# Side-chain swaps in a minibinder against a Jiangella Phd/YefM antitoxin

The starting design is a 93-residue minibinder that meets its target with one helix and three strands. The target is a Phd/YefM family antitoxin from a type II toxin-antitoxin system of Jiangella, and the sequence used may be just one domain of it. All structures and outcomes here are computed rather than measured, so every effect on binding is a prediction.

Target sequence: MSEMPVQDAKDHLSEVISRATSTGEVIYLTDHGERLAAIMPAERAAVLDGLLAVEEFEAEHGPIPVDEARKARDVLVREGVITD

Starting design: SKKEEILKELAKLLKKLIKAAKKNDEKKVEKIIEEIKKLFEDNGYIVTIRVNIIKASSSSKAGGGEVVPELQVVINAKAGDRIIIVNFQVPLQ

Modelled complex:
Amino acid sequence: MSEMPVQDAKDHLSEVISRATSTGEVIYLTDHGERLAAIMPAERAAVLDGLLAVEEFEAEHGPIPVDEARKARDVLVREGVITD
Amino acid sequence: SKKEEILKELAKLLKKLIKAAKKNDEKKVEKIIEEIKKLFEDNGYIVTIRVNIIKASSSSKAGGGEVVPELQVVINAKAGDRIIIVNFQVPLQ
Repeated sequence: MSEMPVQDAKDHLSEVISRATSTGEVIYLTDHGERLAAIMPAERAAVLDGLLAVEEFEAEHGPIPVDEARKARDVLVREGVITD
Repeated sequence: SKKEEILKELAKLLKKLIKAAKKNDEKKVEKIIEEIKKLFEDNGYIVTIRVNIIKASSSSKAGGGEVVPELQVVINAKAGDRIIIVNFQVPLQ
């Protein structure tokens, strides 16, 4: 797990981005020893965003039954959107 | 059923979405997402939609494999006790 001060990231932003994208790792930005933000590959952020959308929905509206996702998937397979 | 009718309309929009994503047509992708949102809202659902393009490497090859971009779609919708959940990934190639 990598971290660096915010000022170092500011001074070397392109290199920091290249490091994150080439290694796939998260780089934490610190200020006075505290982690305030993170840099990660855009693809990793997209996966996390999808997971967080499910968690946020469940926190507000209650747990999602697993069988509801299967029922919807069965319709989408039948309609030719996705394959099993 | 009413859920099935909504899902059939959603399927039509998802086919257009996948096609637009394959063409890298960002404006059309955004427009179709808004149409999906309207479909659910017109039927009384509160809806969350996430559409992302992700890249995945084959883990079966040493040093990585071919990267095939995939479209990730997550839709969570609720209207009282009625719930519609869609979560899938499809290759764009």

The binder's first helix lies along the target's C-terminal end. Binder L7 and L14 supply hydrophobic contacts, while K3 and E4 form salt bridges with target E68 and R78. The third strand meets the same region, with binder I85, V86, F88 and V90 against nonpolar residues between target I64 and I82. The second strand faces target F57 and H61, and the first follows the target helix from E43 to A53.

Each round starts from the parent sequence, the best design so far. Swaps always refer to binder positions.

## The first helix and the strand faces

Round 1 makes K8R in the first helix, where the lysine only grazes target E79. In our computational screen, K8R is predicted to leave binding about the same. The arginine rests against target E79 but also comes near the positive target R78, so attraction and repulsion may cancel. The parent sequence keeps K8.

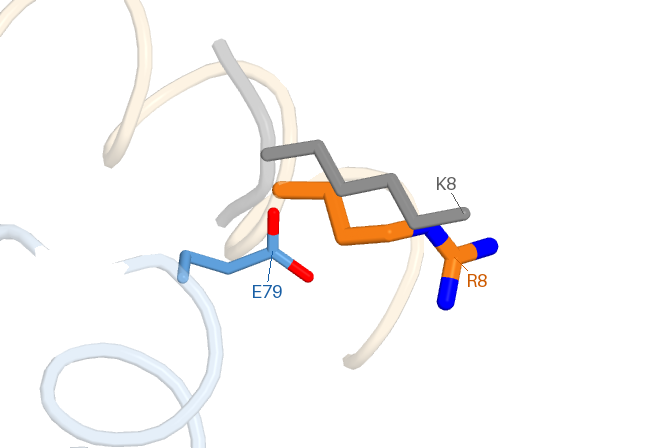
K8R beside target E79, with the old side chain in gray, the new one in orange and the target in blue. Each close-up shows one of several predicted models, with close polar atoms joined by dashes; only those that persist from model to model count as bonds in the text.

Round 2 makes I54F on the first strand, where isoleucine lies against target E43 and A46. I54F is predicted to be favorable for binding. The phenylalanine keeps those contacts and also reaches target A42. Alanines leave a shallow nonpolar patch on a helix, and a broad ring probably covers it more fully. F54 enters the parent sequence.

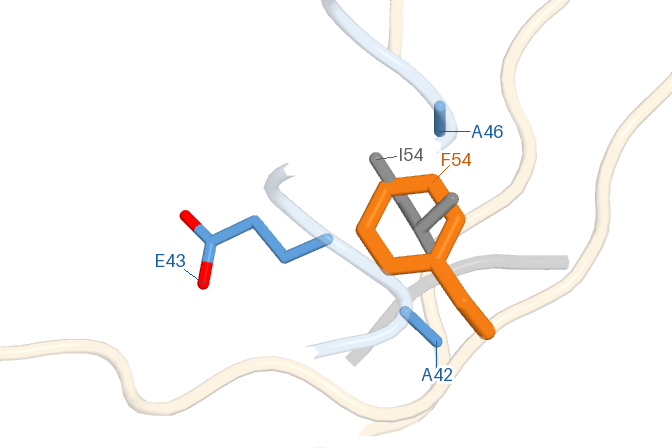
I54F with target A42, E43 and A46, the old binder laid onto the new pose.

Round 3 makes L14H+F88Y. Binder L14, on the helix, and F88, on the third strand, both touch target L76 and V81, and F88 also meets target I82. L14H+F88Y: a worse binder by prediction, and not retained. The variant cannot be placed reliably on the target. Both swaps bring polar groups into a hydrophobic cluster, where burying them may be costly, but their effects cannot be separated.

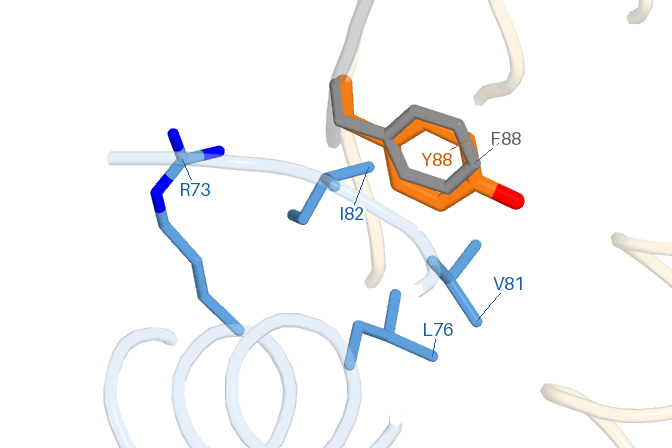
F88Y among target R73, L76, V81 and I82.

Round 4 makes N52K+F88I. On the first strand, N52 touches target A46 and hydrogen-bonds to target D49, while F88 sits against target L76, V81 and I82. The pair is predicted to weaken binding and is dropped. No dependable bound arrangement emerges. Lysine may fit poorly where a short side chain made a hydrogen bond, or isoleucine may leave part of the ring's space empty.

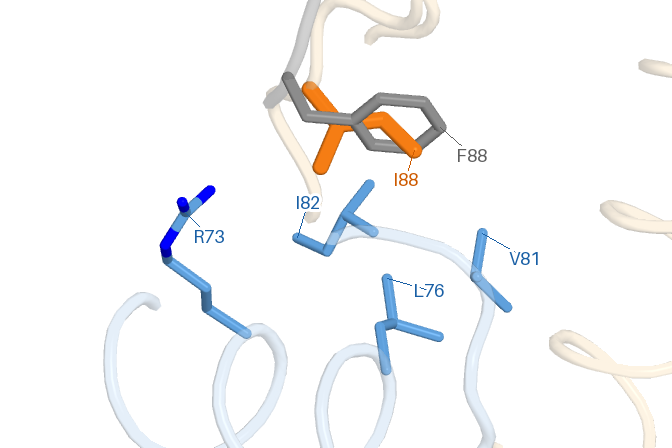
F88I among target R73, L76, V81 and I82.

Round 5 makes I85V on the third strand, where isoleucine contacts target I64 and A69. I85V is computed to be roughly neutral for binding. Valine reaches the same partners, which suggests that a slightly smaller branched side chain is enough here. The parent sequence keeps I85.

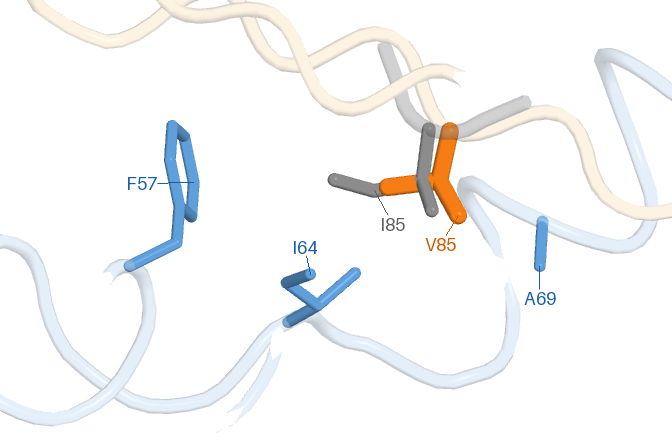
I85V near target F57, I64 and A69.

Round 6 makes L7T in the helix, where leucine rests on target A72 and V75. L7T: little change in predicted binding, so L7 stays. Threonine still touches both residues, perhaps through its methyl group. Elsewhere, the hydrogen bond from binder N52 to target D49 disappears without an evident cost.

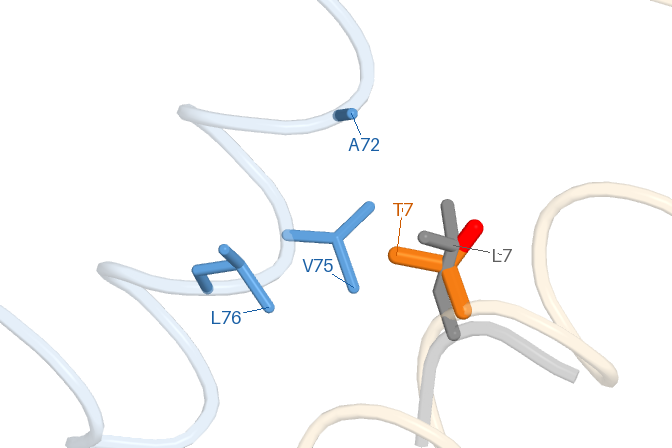
L7T facing target A72, V75 and L76.

## Along the target's helices

Round 7 makes F54R, replacing the ring that covers target A42, E43 and A46. In our screen, F54R is predicted to weaken binding, and F54 stays. The variant's position on the target is uncertain. Although arginine could in principle pair with target E43, the results with isoleucine, phenylalanine and arginine together suggest that nonpolar coverage matters more.

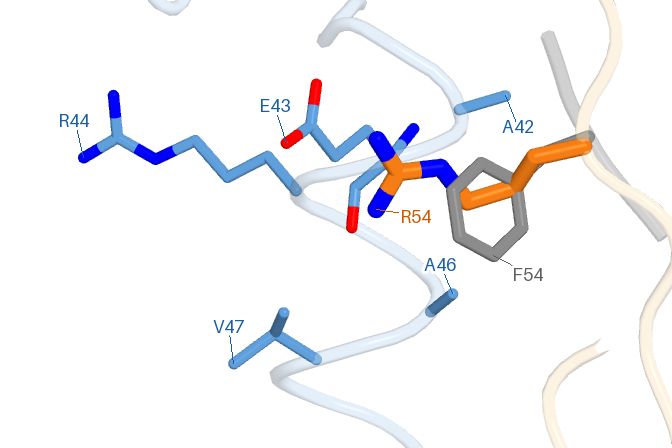
F54R laid onto the earlier design's pose, near target A42, E43, R44, A46 and V47.

Round 8 makes A56T+N76Q. Binder A56, on the first strand, touches target E43, and N76, on the second, touches target F57. The pair is predicted to be about neutral for binding and is not carried forward. Threonine keeps its contact, and the longer glutamine stays on target F57 while reaching target A53 and hydrogen-bonding to its backbone. Binder F88 loses touch with target V81, which may offset that gain.

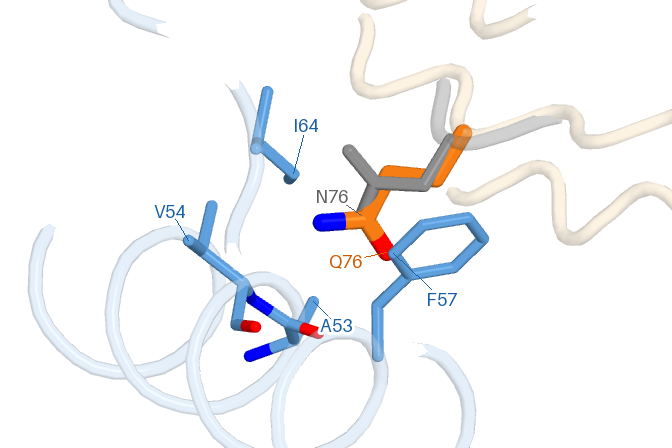
N76Q with target A53, V54, F57 and I64.

Round 9 makes L7F, returning to the leucine on target A72 and V75. L7F: a worse binder in the prediction, so the leucine remains. The modeled complex is too uncertain to show new contacts. Since the smaller threonine is tolerated, a plausible reading is that a rigid ring is too bulky between these helices.

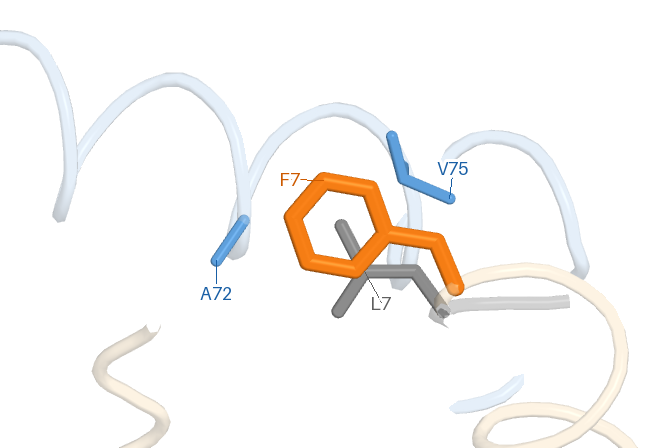
L7F facing target A72 and V75.

Round 10 makes A11K one helical turn along, where alanine lies against target E79. The screen predicts that A11K weakens binding greatly, and A11 stays. There is no trustworthy placement to inspect. The nearby acid might seem a good partner for lysine, but alanine probably allows a close approach that a long, charged side chain prevents.

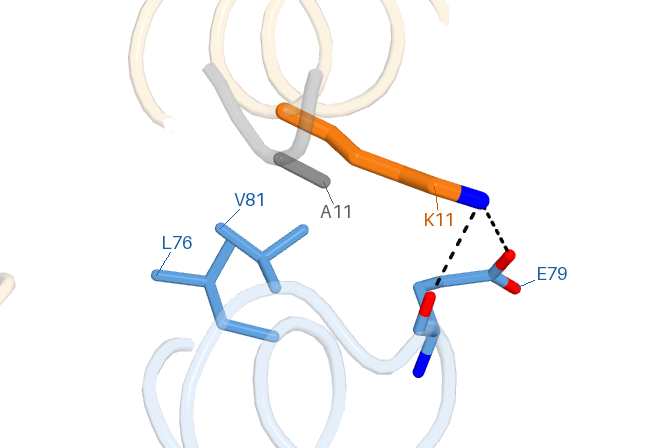
A11K near target L76, E79 and V81.

Round 11 makes A56F at the first-strand alanine that touches target E43. A56F is predicted to be unfavorable for binding and is set aside. The variant settles into no clear binding mode. Threonine was accommodated here alongside N76Q, so the position may take a small increase in size but not a full ring.

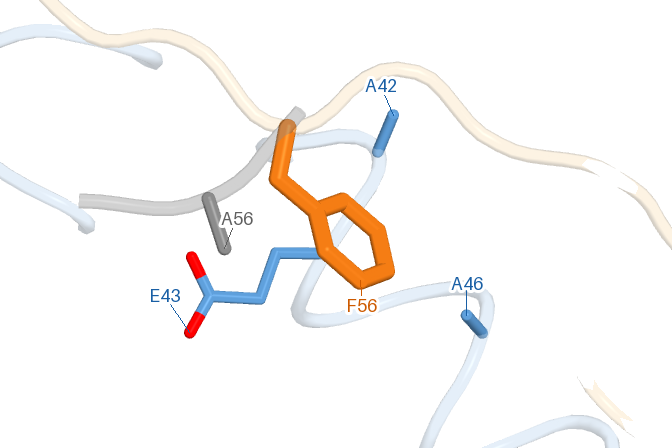
A56F near target A42, E43 and A46.

## The strands and the middle of the target site

Round 12 makes T48N+N52H on the first strand. T48 has no consistent contact with the target, while N52 touches target A46 and hydrogen-bonds to target D49. T48N+N52H: a better binder by prediction, and both swaps join the parent sequence. N48 now meets target F57. H52 preserves the old contacts and also lies against target D49, so its ring may add packing while still serving as a polar partner. Neither swap is tested alone, so the gain belongs to the pair.

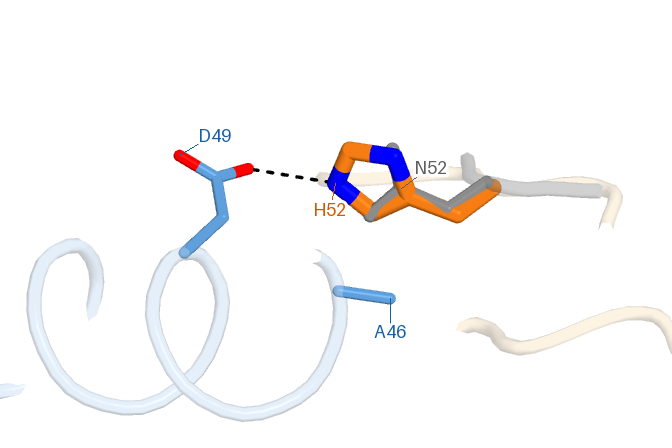
N52H with target A46 and D49.

Round 13 makes Q72R on the second strand, where glutamine rests on target A46 and hydrogen-bonds to its backbone. In our screen, Q72R is predicted to leave binding essentially unchanged, and Q72 stays. Arginine only brushes target A46 and V47. Binder K78 gains a contact with target H61, while binder I46 loses target H61 and binder I83 loses target E68. The contacts do not explain why these losses cost so little.

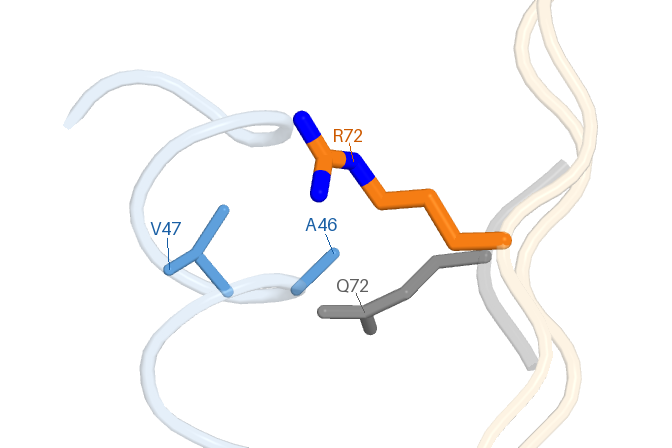
Q72R beside target A46 and V47.

Round 14 makes K8A+K78M. In the current parent sequence, K8 lies against target E79, while second-strand K78 rests on target F57 and hydrogen-bonds to the backbone of target H61. The pair is predicted to be strongly unfavorable for binding, and both lysines stay. No reliable complex is obtained. Methionine cannot donate lysine's hydrogen bond and alanine has less reach, so either or both could be responsible.

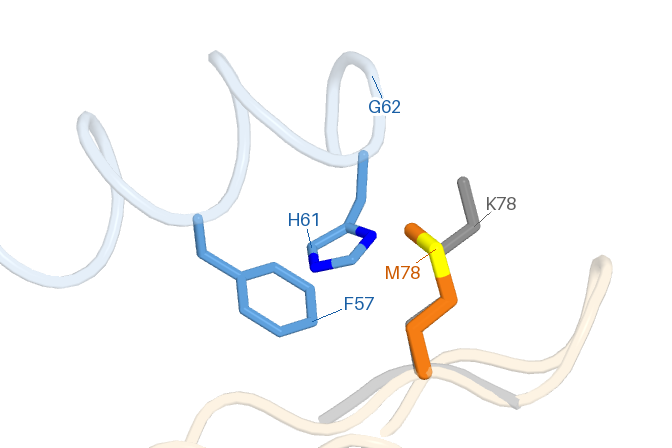
K78M near target F57, H61 and G62.

Round 15 makes I83W on the third strand, where isoleucine touches I64 and P65 in a target loop and E68 in the following target helix. I83W: a much better binder by prediction, and the new parent sequence. Tryptophan keeps those contacts and extends to target F57 and P63. Its large, flat ring probably fills the corner between the loop and the flanking helices. The gain comes even though binder K78 loses its hydrogen bond to target H61, so that bond appears dispensable in this setting.

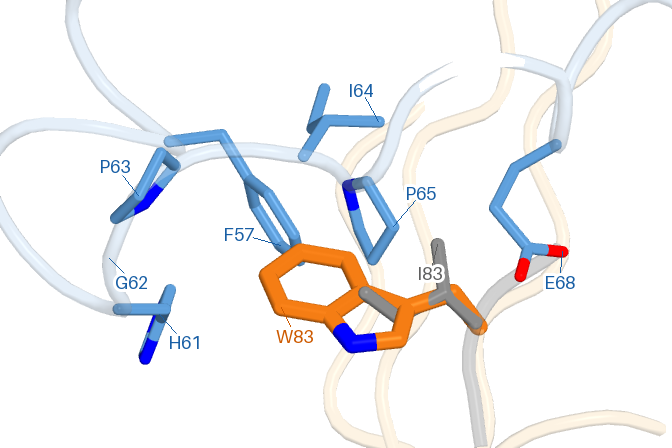
I83W among target F57, P63, I64, P65 and E68.

Round 16 makes N48E+W83L. N48 now hydrogen-bonds to the backbone of target A53, and W83 spans target F57, P63, I64, P65 and E68. The screen predicts much weaker binding, and neither swap is kept. The variant's placement is unresolved. Leucine likely gives up much of the ring's coverage, while glutamate cannot donate a hydrogen bond and brings negative charge toward an acidic target helix. Their separate shares are unknown.

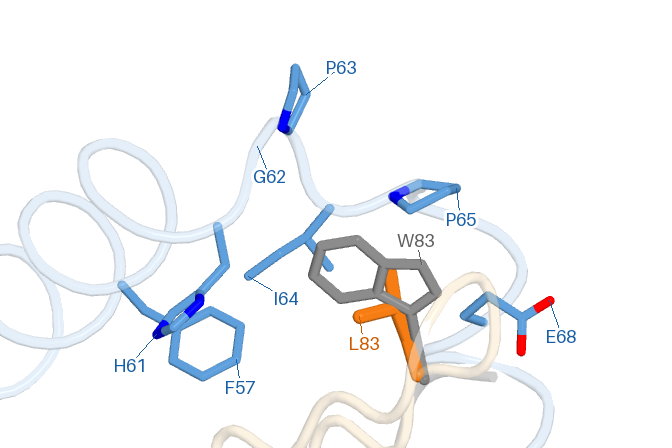
W83L among target F57, P63, I64, P65 and E68.

## The periphery of the interface

Round 17 makes A62G in a binder loop that has no lasting contact with the target. A62G is predicted to be about neutral for binding, and A62 stays. Glycine finds no steady partner either, so any added flexibility seems to matter little.

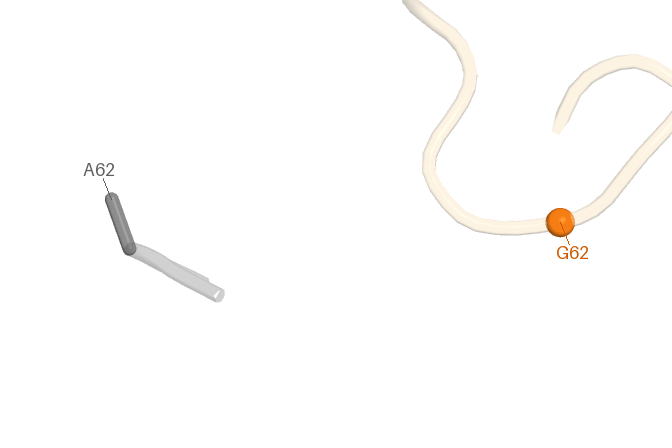
A62G, the old binder laid onto the new pose, with no target residue close enough to draw.

Round 18 makes E5K at a first-helix position that does not consistently touch the target. E5K: no appreciable change in predicted binding, and E5 stays. The lysine also forms no stable contact, which probably explains why reversing the charge is tolerated.

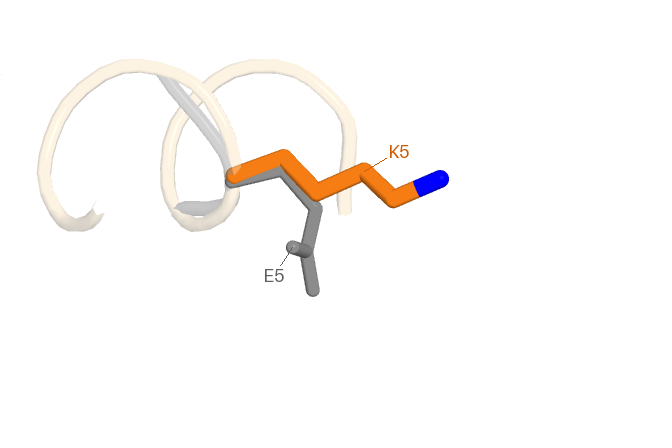
E5K, with no target residue close enough to draw.

## The whole interface

The best design is the parent sequence from round 15, carrying T48N+N52H+I54F+I83W. It is predicted to bind far better than the starting design, and its interface is modeled with confidence.

Final design: SKKEEILKELAKLLKKLIKAAKKNDEKKVEKIIEEIKKLFEDNGYIVNIRVHIFKASSSSKAGGGEVVPELQVVINAKAGDRWIIVNFQVPLQ

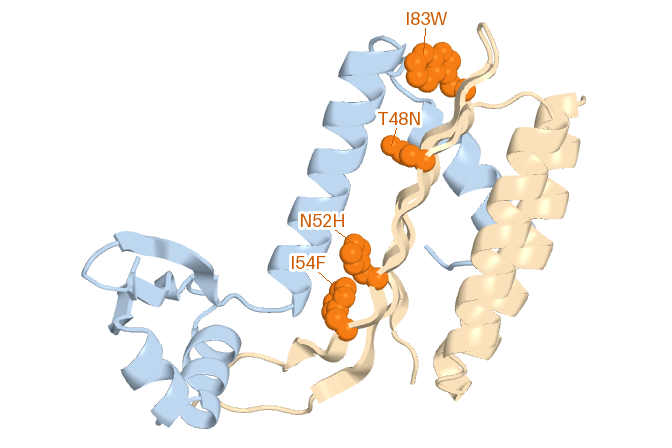
The whole final complex, with the target in pale blue, the binder in pale orange and side chains that differ from the start as orange spheres.

The predictions favor aromatic side chains at two places on the binder's strands. Tryptophan at position 83, against target F57 and the loop from P63 to P65, gives the largest gain from a single swap. Phenylalanine at 54 covers the patch around target A42 and A46. Along the intervening target helix they favor polar residues: binder N48 and H52, supported as a pair, hydrogen-bond to the target's A53 backbone and D49. Binder R50, never varied, forms salt bridges with target D49 and E56.

At the target's C-terminal end, the predictions favor keeping a close nonpolar fit. That means alanine at binder position 11, a modest side chain such as leucine or threonine at 7, and isoleucine or valine at 85. Binder L14 and F88 are best left hydrophobic and full-sized against the cluster of target L76, V81 and I82, though that evidence comes from paired swaps.

The changes to avoid, by these predictions, are phenylalanine at binder positions 7 or 56, lysine at 11, arginine at 54, and the combinations K8A+K78M and N48E+W83L. A nearby target acid is not reason enough to add a positive charge, and added bulk appears to help only where there is room for it and more target surface to cover.